The target is an Lrp/AsnC family transcriptional regulator from Oscillatoriales. Its binding site combines strand and loop surface, including a tyrosine-bearing loop, with helices that present arginines and nonpolar side chains.

Target sequence: MKDNTFLLIQTDLDSRKVTGSLSKIANVIWVSPIYGPAHIVAYLESDGPAEMEEVIEEIRARRYIKAVDSRPCKVIPGYHDEPGVKFTKAVRACLMINVDYHTLKERDLVAFLKEKPYSVQVRACWGPSDTIALIEADNNEDLRNIVCDEIKIYEGVKSLSTRVCYKMG

Starting minibinder, 68 residues: MTKKEEVRKELKEFLESSRLMKEMNSSSDSKDEFFSFLFHIDMYKQLFLDAGGTEEEFDSILSELLSQ

In silico complex, binder last:
């Protein structure tokens, strides 16, 4: 069974160079420098929790890595998680979302987001964030509209925090 | 494009993303956001100086971009 984790990483080197180094690790499915908070977001995959722990420990041991905050993904019974991460648009973001459990179950938010054309990867997680979504947009205004006019207002979304990726070219 | 011009462009993109995130995010720990903002500004300053710029040039550029 595959194990997945998002990482928020702090570094004291140029985050683009660190991103390049981390991308060479086989378990790193996707990694990007972000405008903050934190410096880098990564999505990892392993063949189990022991391998995941080893990879995260290896990352933490690198001299220029100052902190690694992990967000382990959970398996939702009856849902097949899409493999990989494939962006096709210039603006990219990682959304960390909490739900009001009395109004919205995290699996229902995951199902809602997975249906959206802007969603690249959507996972339920073991706190502090209930759901993490990788989304894409054509430009900053499109991203704002997606987040503010659709996701944030979805009934039961309690809070949302965004990590916007460095814009490519 | 010169290295200084590249840094200016990247700083502009950072500032635009910061404004965007303020619009999109829920209330959160503003201390972490503030320190992250300062860290990124310092990083762009160092890149600008490494590219042959001066601190006064950087401060002027930053002031201009913040006023937009």
């Amino acid at each position: 069974m595959k194990d997945n984790t998002f990482l928020l990483i702090q570094t004291d080197l140029d985050s683009r160079k660190v991103t390049g180094s981390l991308s060479k690790i086989a378990n790193v499915i996707w990694v990007s420098p972000i405008y903050g908070p934190a410096h880098i977001v990564a999505y990892l995959e392993s063949d189990g929790p022991a391998e995941m722990e080893e990879v995260i420990e290896e990352i933490r041991a690198r001299r220029y890595i100052k902190a690694v905050d992990s967000r382990p993904c959970k398996v939702i019974p009856g849902y097949h998680d899409e493999p990989g991460v494939k962006f096709t648009k210039a603006v990219r973001a990682c959304l960390m979302i909490n739900v009001d459990y009395h109004t919205l179950k995290e699996r229902d938010l995951v199902a809602f987001l997975k249906e959206k054309p802007y969603s690249v990867q959507v996972r339920a997680c073991w706190g502090p964030s209930d759901t993490i979504a990788l989304i894409e947009a054509d430009n900053n205004e499109d991203l704002r509209n997606i987040v503010c006019d659709e996701i944030k207002i979805y009934e039961g979304v309690k809070s949302l925090s965004t990590r916007v990726c460095y814009k490519m070219g | 494009m010169t290295k200084k011009e590249e840094v200016r462009k990247e700083l502009k993109e950072f500032l635009e993303s910061s404004r965007l995130m303020k619009e999109m995010n829920s209330s959160s720990d503003s201390k972490d956001e503030f320190f992250s903002f300062l860290f990124h500004i310092d990083m762009y300053k160092q890149l600008f100086l490494d590219a042959g710029g001066t601190e006064e040039e950087f401060d002027s550029i930053l002031s201009e971009l913040l006023s937009q």

All structures and changes in binding here come from computation, not measurement. Each variant is built on, and compared with, the best design so far. Mutations are always in the binder, and target residues are identified as such.

## Variant 1: the first helix

Q: What does Phe14Arg/Leu20Ile do?

A: It underperforms badly in silico, with no reliable bound structure. In the starting design, Phe14 rests on target Tyr35 and Leu20 on target Asn140 and Arg144. Replacing a ring with a charge, or moving a side-chain branch closer to the backbone, could each spoil that packing.

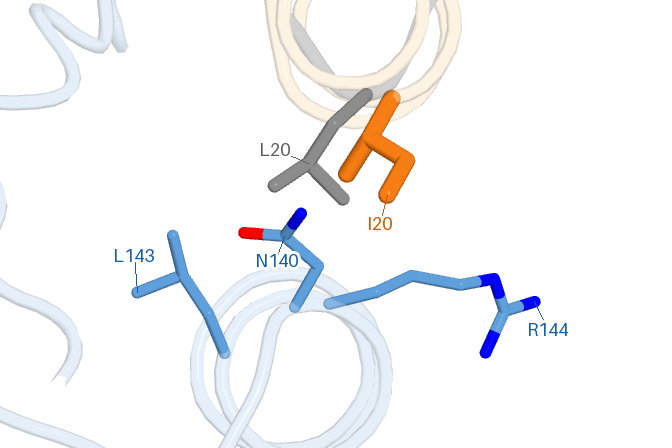
Leu20Ile beside target Asn140, Leu143 and Arg144, with the old side chain gray, the new one orange and target residues blue. The close-ups each come from a single predicted structure, whose polar contacts are dashed; the description keeps to bonds found in a majority of the models.

## Variant 2: an amide and a charge reversal

Q: How does Phe14Gln/Glu23Arg fare?

A: The predicted effect is negative. Gln14 still lies against target Tyr35 and adds a hydrogen bond to its backbone. However, Glu23's salt bridge with target Arg144 gives way to two neighboring positive charges, so repulsion is a plausible contributor.

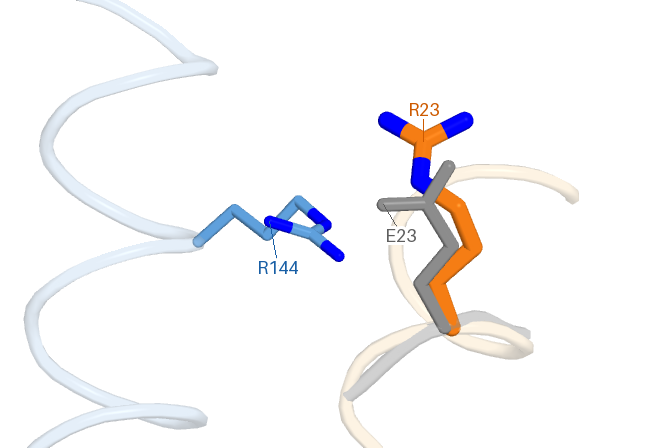
Glu23Arg beside target Arg144.

## Variant 3: positions 13 and 21

Q: What follows from Glu13Gln/Met21His?

A: The variant is much less likely to bind, by the model, and its placement is uncertain. Glu13 only grazes the target, whereas Met21 fits among target Tyr35, Gly36, Thr162 and Val164. A rigid, polar ring may be a poor substitute for that flexible, nonpolar chain.

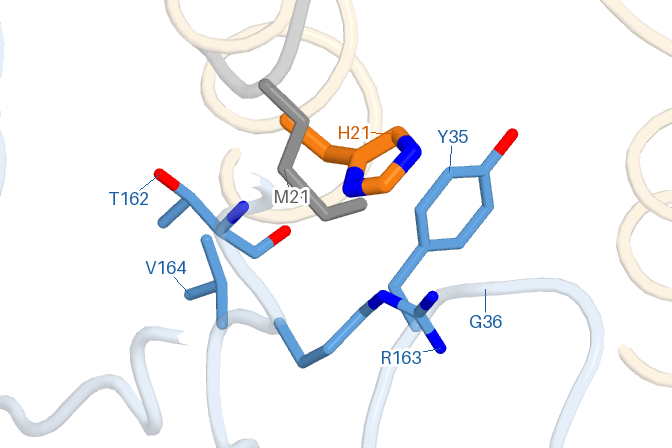
Met21His among target Tyr35, Gly36, Thr162 and Val164.

## Variant 4: a proline and a tyrosine

Q: What about Ser17Pro/Phe39Tyr?

A: It underperforms in silico and yields no dependable complex. Ser17 sits against target Tyr35 and Val164, and Phe39 against target His39. Proline cannot donate a backbone hydrogen bond and may distort the first helix, which leaves the tyrosine's own effect unknown.

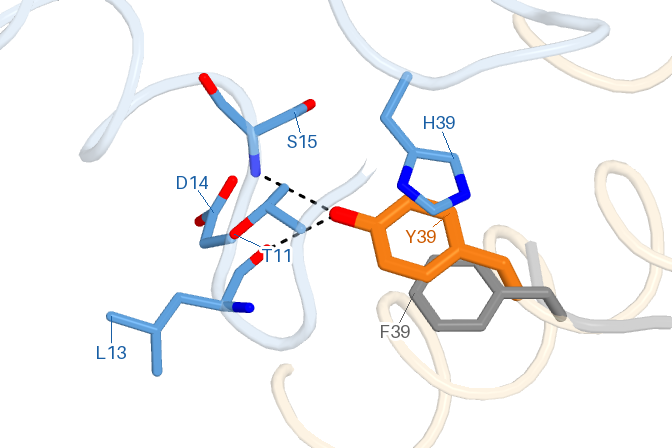
Phe39Tyr near target Thr11, Ser15 and His39.

## Variant 5: helix and loop

Q: How does the model rate Glu13Val/Glu23Arg/Asn25Ser?

A: The predicted effect is strongly negative, with no trustworthy binding arrangement. Besides reversing the charge facing target Arg144, this shortens Asn25, a loop residue that hydrogen-bonds to both the backbone and side chain of target Thr162. Serine may be unable to reach both.

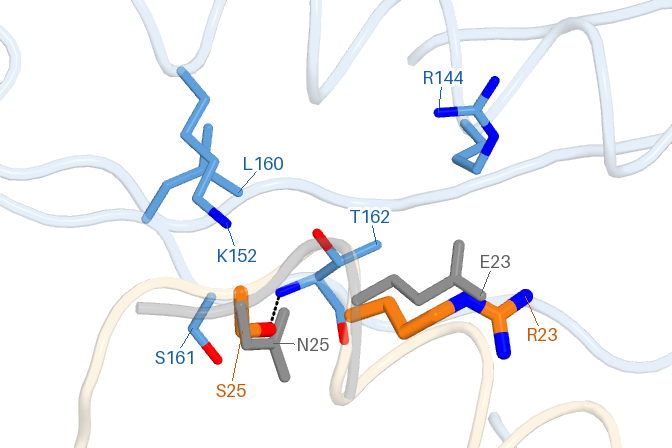
Asn25Ser and Glu23Arg near target Arg144, Ser161 and Thr162.

## Variant 6: positions 21 and 23

Q: What happens with Met21Phe/Glu23Asp?

A: Binding becomes far less likely, by the model, which cannot place the binder with confidence. Both mutations preserve chemical class but alter shape. Phenylalanine may crowd Met21's space beside target Val164, and aspartate may fall short of target Arg144.

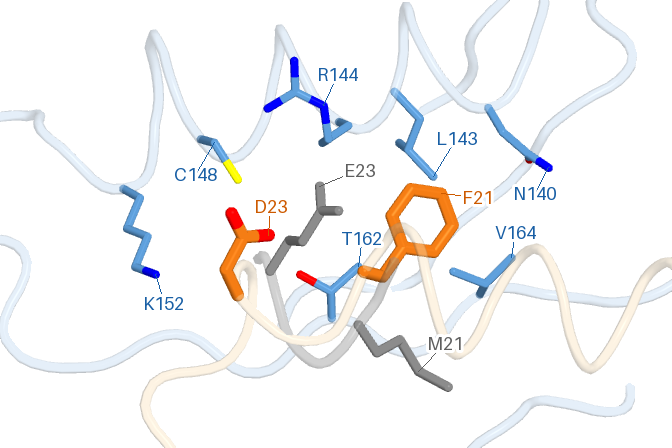
Met21Phe and Glu23Asp near target Arg144, Thr162 and Val164.

## Variant 7: positions 10 and 26

Q: What is the effect of Glu10Ala/Ser26Thr?

A: It performs about the same in silico and is not carried forward. Ala10 gives up the first helix's salt bridge to target Arg16. In the loop, Thr26 retains serine's hydrogen bonds to the backbone of target Leu160 and adds packing on target Lys152 and Leu160. Either both changes matter little, or they cancel.

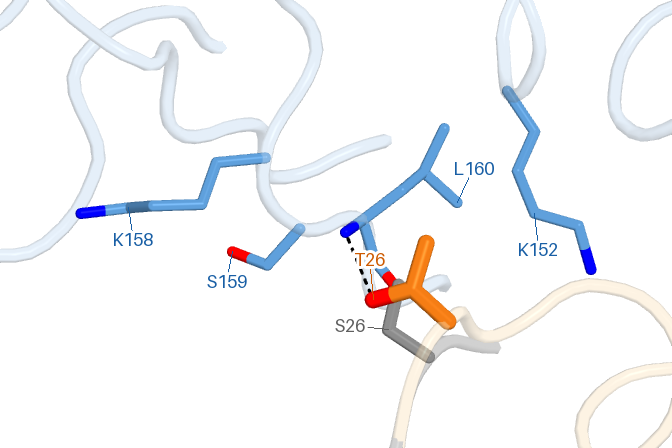
Ser26Thr beside target Lys152, Ser159 and Leu160.

## Variant 8: the second helix

Q: How does Ser36Ala/Phe39Trp compare?

A: It outperforms the starting design in silico, and both mutations are kept. Trp39 preserves the packing on target His39 and hydrogen-bonds to the backbone of target Thr11, which phenylalanine's ring cannot do. Ala36 only brushes target Pro37, where serine packed, but binder Asp32 and Glu33 now meet that proline, and binder His40 gains a hydrogen bond to target Tyr166. The helix may be better seated, though neither mutation is tested alone.

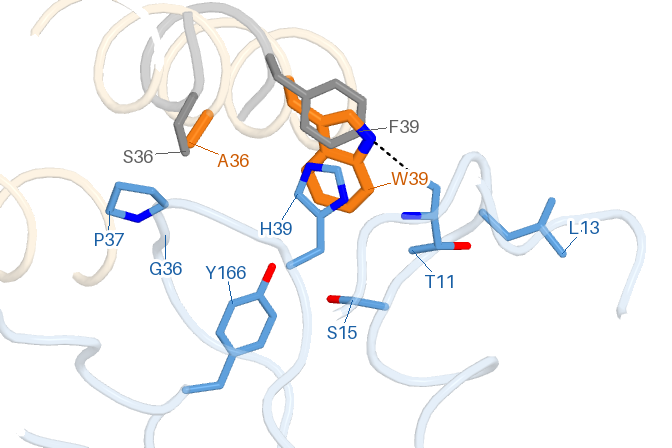
Phe39Trp and Ser36Ala near target Thr11, Pro37 and His39.

## Variant 9: across three helices

Q: What comes of Phe14Asn/Met24Ile/Glu55Ala?

A: The predicted effect is sharply negative. Met24 lies against target Leu143, Arg144, Val147, Cys148 and Thr162, and the shorter isoleucine no longer reaches target Leu143. Asn14 offers target Tyr35 less nonpolar surface, and Trp39 loses its hydrogen bond. Position 55 makes no lasting contact either way, so weakened packing is the likelier explanation.

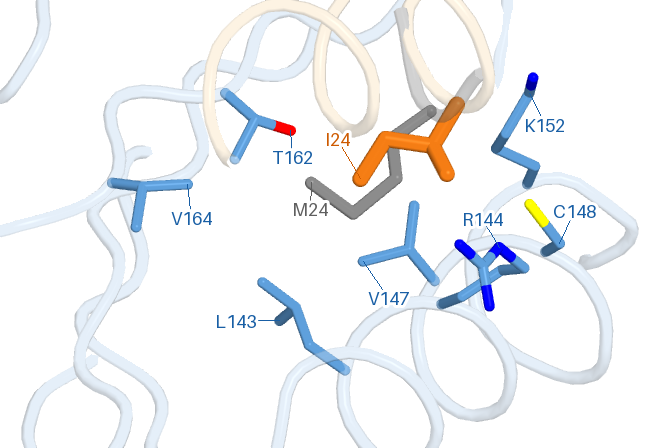
Met24Ile among target Leu143, Arg144, Val147 and Cys148.

## Variant 10: positions 14, 21 and 33

Q: How does Phe14Gly/Met21Gln/Glu33Met perform?

A: It is less likely to bind, by the model. Gly14 and Gln21 both give up packing on target Tyr35, and Met33 leaves target Pro37. Gln21 adds hydrogen bonds to the backbones of target Gly36 and Val164, but these apparently do not make up for the lost contacts.

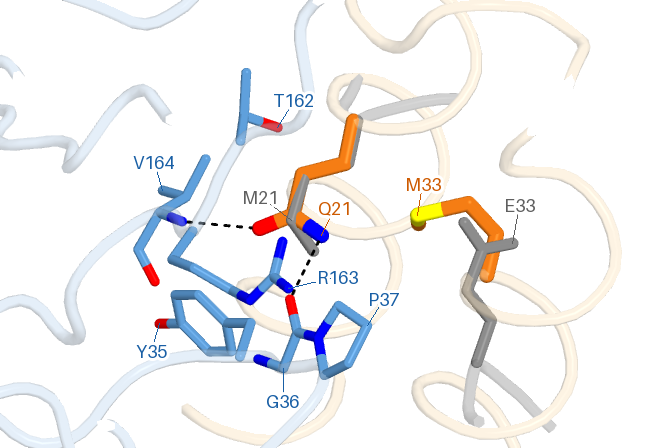
Met21Gln and Glu33Met near target Tyr35, Gly36, Pro37 and Val164.

## Variant 11: positions 32 and 40

Q: What does Asp32Ala/His40Val do?

A: It underperforms severely in silico, leaving the bound structure unresolved. Asp32 packs on target Pro37, while His40 lies against target Tyr35 and Tyr166 and hydrogen-bonds to the latter and to the backbone of target Ile34. Valine's side chain can form neither bond, which probably contributes.

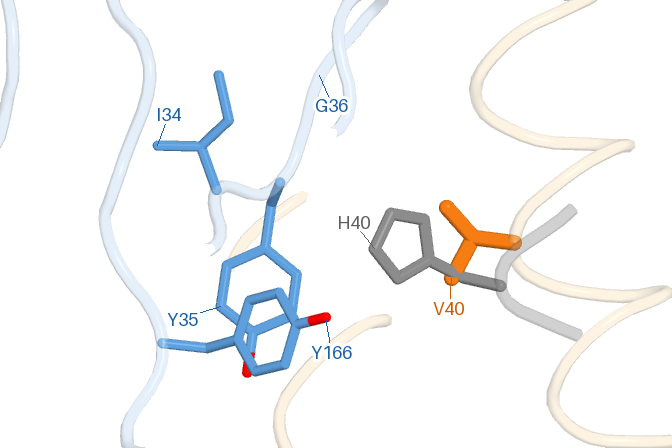
His40Val beside target Ile34, Tyr35 and Tyr166.

## Variant 12: smaller side chains

Q: What results from Glu33Ser/Leu47Gly?

A: The predicted effect is negative. Ser33 scarcely reaches target Pro37, and Gly47 loses leucine's glancing contact with target Asp14 and Arg16. These are modest losses, so glycine's tendency to destabilize helices may also matter.

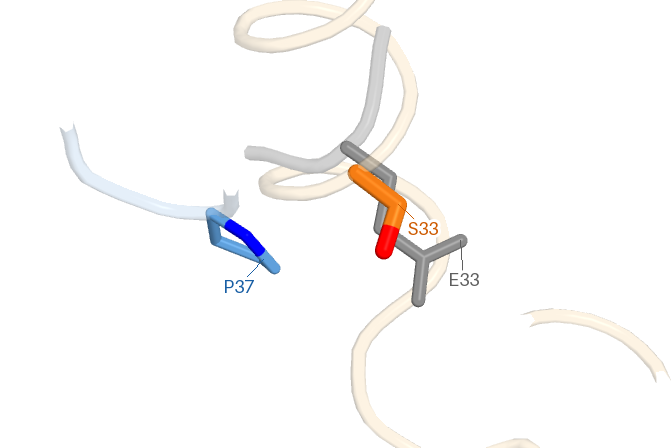
Glu33Ser beside target Pro37.

## Variant 13: positions 21, 25 and 39

Q: How does Met21Trp/Asn25Thr/Trp39Gln fare?

A: The model finds it much less likely to bind and offers no convincing complex. Tryptophan may overfill the space by target Val164, threonine may miss Asn25's bonds to target Thr162, and glutamine removes the ring against target His39. Their separate effects cannot be told apart.

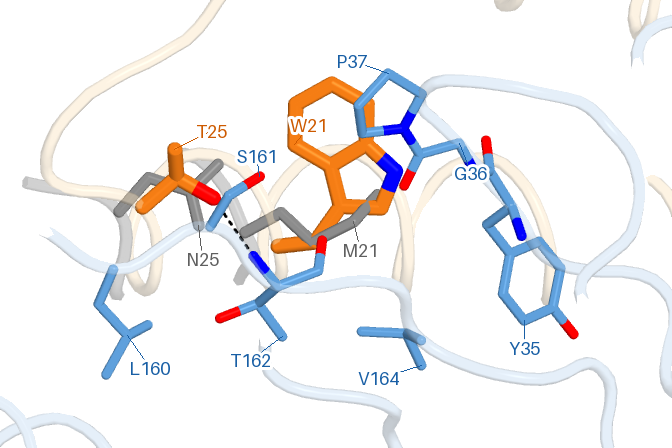
Met21Trp and Asn25Thr near target Tyr35, Thr162 and Val164.

## Variant 14: moving an aromatic ring

Q: What about Trp39Met/Met43Phe?

A: This pair underperforms in silico. Met39 cannot hydrogen-bond to the backbone of target Thr11 and only skims target His39. Phe43 keeps methionine's contact with target Asp14 but not with target Tyr166, and His40 loses its bond to that tyrosine. A ring one turn along the helix does not appear to replace Trp39.

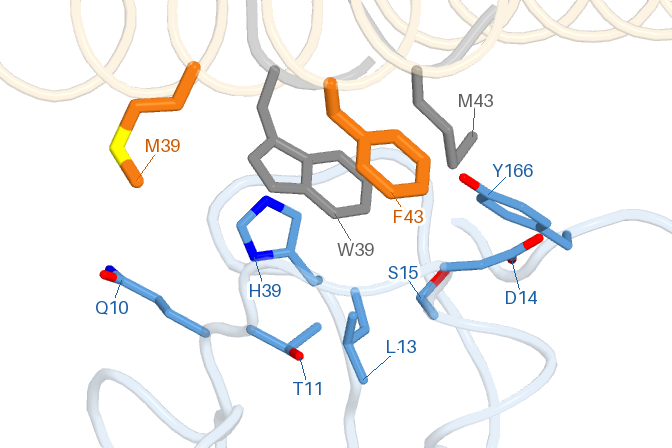
Met43Phe and Trp39Met near target Thr11, Asp14, His39 and Tyr166.

## Variant 15: positions 13, 18 and 33

Q: What is predicted for Glu13Asp/Ser18Tyr/Glu33Met?

A: The predicted effect is positive, and all three mutations are carried forward. Asp13, like glutamate, grazes target Tyr35 and Lys167, position 18 remains without a steady contact, and Met33 packs on target Pro37 as Glu33 did. Elsewhere, binder Asp29 gains a hydrogen bond to target Ser161 and Met21 regains target Gly36. The mutated residues' own contacts do not explain the gain.

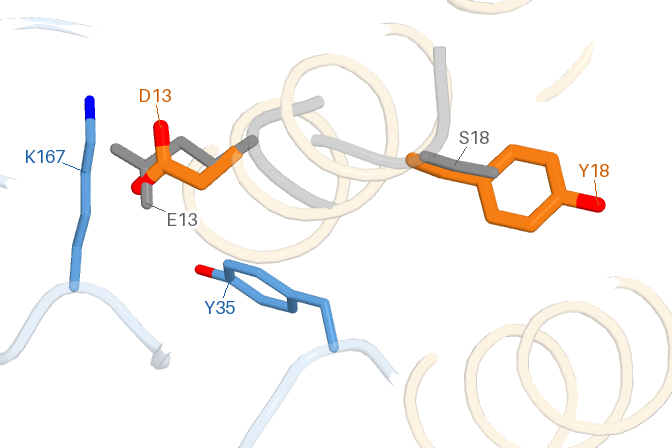
Glu13Asp and Ser18Tyr, shown with target Tyr35 and Lys167.

## Variant 16: loop and second helix

Q: How does Ser26Gly/Asp29Thr/His40Met compare?

A: It falls far behind in silico, with no dependable placement. All three original side chains form hydrogen bonds: Ser26 to the backbone of target Leu160, Asp29 to target Ser161, and His40 to target Tyr166. Disturbing them together probably loosens the interface, and glycine may make the loop more mobile.

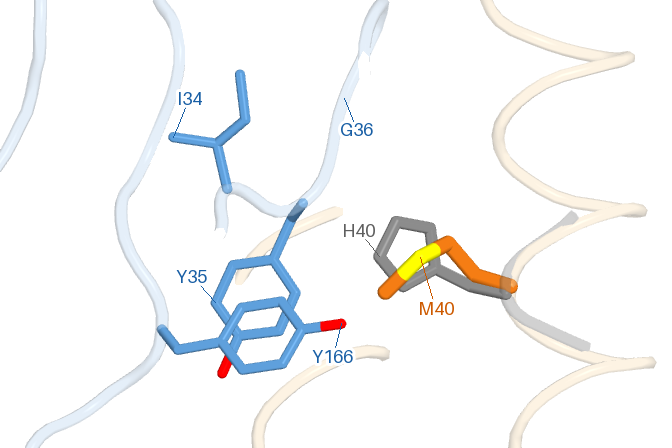
His40Met beside target Ile34, Tyr35 and Tyr166.

## Variant 17: aromatics at 25 and 40

Q: What follows from Asn25Tyr/His40Phe?

A: The predicted effect is strongly negative. Both rings preserve the old packing, but Tyr25 trades the hydrogen bonds to target Thr162 for one to target Arg163, and Phe40 cannot bond to target Tyr166. Trp39 also loses its bond to target Thr11. Packing alone seems insufficient here.

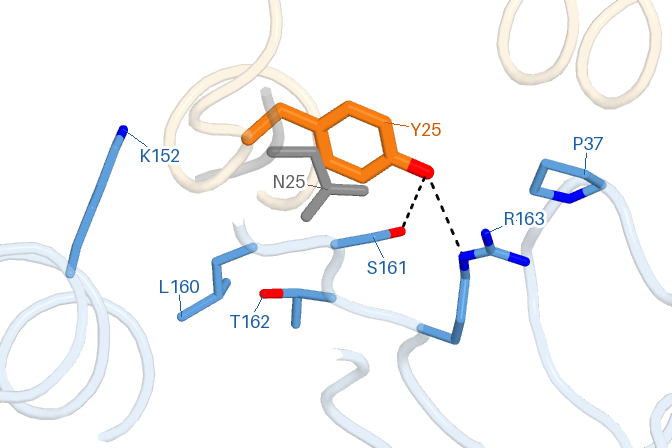
Asn25Tyr near target Ser161, Thr162 and Arg163.

## Variant 18: positions 14 and 25

Q: What happens with Phe14Arg/Asn25His?

A: Binding is far less likely, by the model, and the complex is uncertain. Arginine again puts a charge where Phe14 meets target Tyr35. Histidine can form hydrogen bonds, but its ring may not reproduce asparagine's geometry against target Thr162.

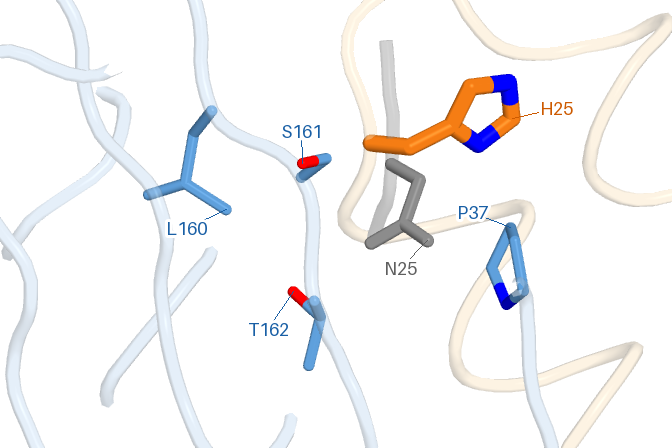
Asn25His near target Leu160, Ser161 and Thr162.

## Variant 19: positions 10 and 14

Q: How does Glu10Asp/Phe14Leu perform?

A: It outperforms the best design so far in silico, and both mutations are kept. Asp10 retains the salt bridge to target Arg16, and Leu14 still packs on target Tyr35, suggesting that this position needs nonpolar bulk but no ring. Binder Tyr44 gains a hydrogen bond to target Tyr166, while Ser26 loses its backbone pairing with target Leu160. Neither mutation can be credited alone.

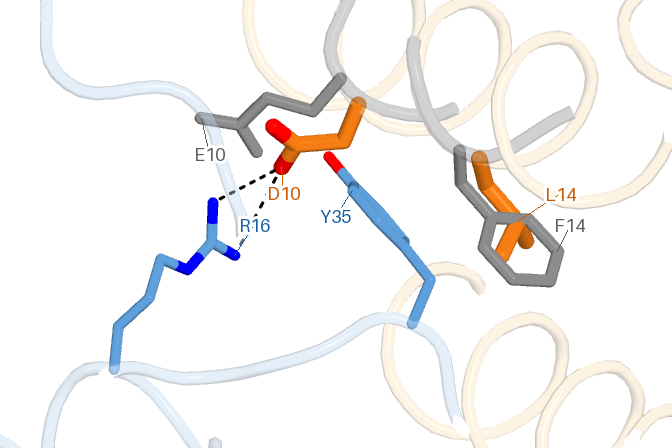
Glu10Asp and Phe14Leu beside target Arg16 and Tyr35.

## What the target wants

The best design overall is variant 19, which carries Glu10Asp/Glu13Asp/Phe14Leu/Ser18Tyr/Glu33Met/Ser36Ala/Phe39Trp. It far outperforms the starting design in silico, and its interface is predicted with confidence.

Final sequence: MTKKEEVRKDLKDLLESYRLMKEMNSSSDSKDMFFAFLWHIDMYKQLFLDAGGTEEEFDSILSELLSQ

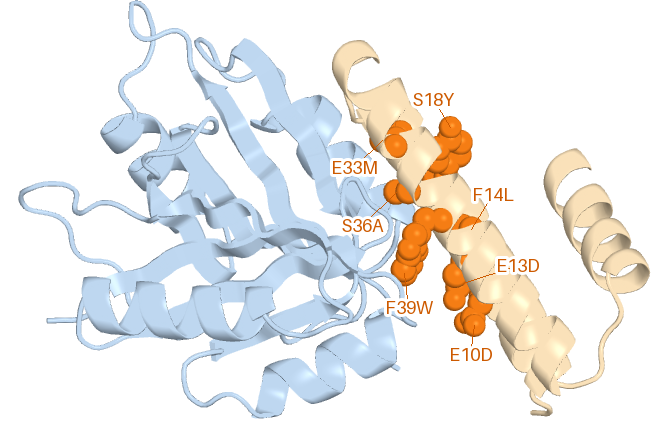
The final complex, with the target pale blue, the binder pale orange and side chains that differ from the start as orange spheres.

Because mutations always come in groups, preferences at single positions are inferences. On the binder's first helix, the predictions favor nonpolar packing: leucine at 14 against target Tyr35, and flexible methionines at 21 and 24, by target Val164 and Leu143 respectively. They also favor keeping Ser17, Leu20 and the Glu23 that pairs with target Arg144. The salt bridge from position 10 to target Arg16 may be less essential.

In the loop and second helix, the predictions favor well-placed hydrogen bonds: Asn25 to target Thr162, Trp39 to the backbone of target Thr11, and His40 to target Ile34 and Tyr166. Asp29 and Tyr44 add polar contacts, while Asp32, Met33 and Met43 supply surrounding packing.

The predictions argue against polar or charged residues at 14, rings at 21, a positive charge at 23, proline or glycine within the helices, and replacements for Asn25 or His40 that give up their hydrogen bonds.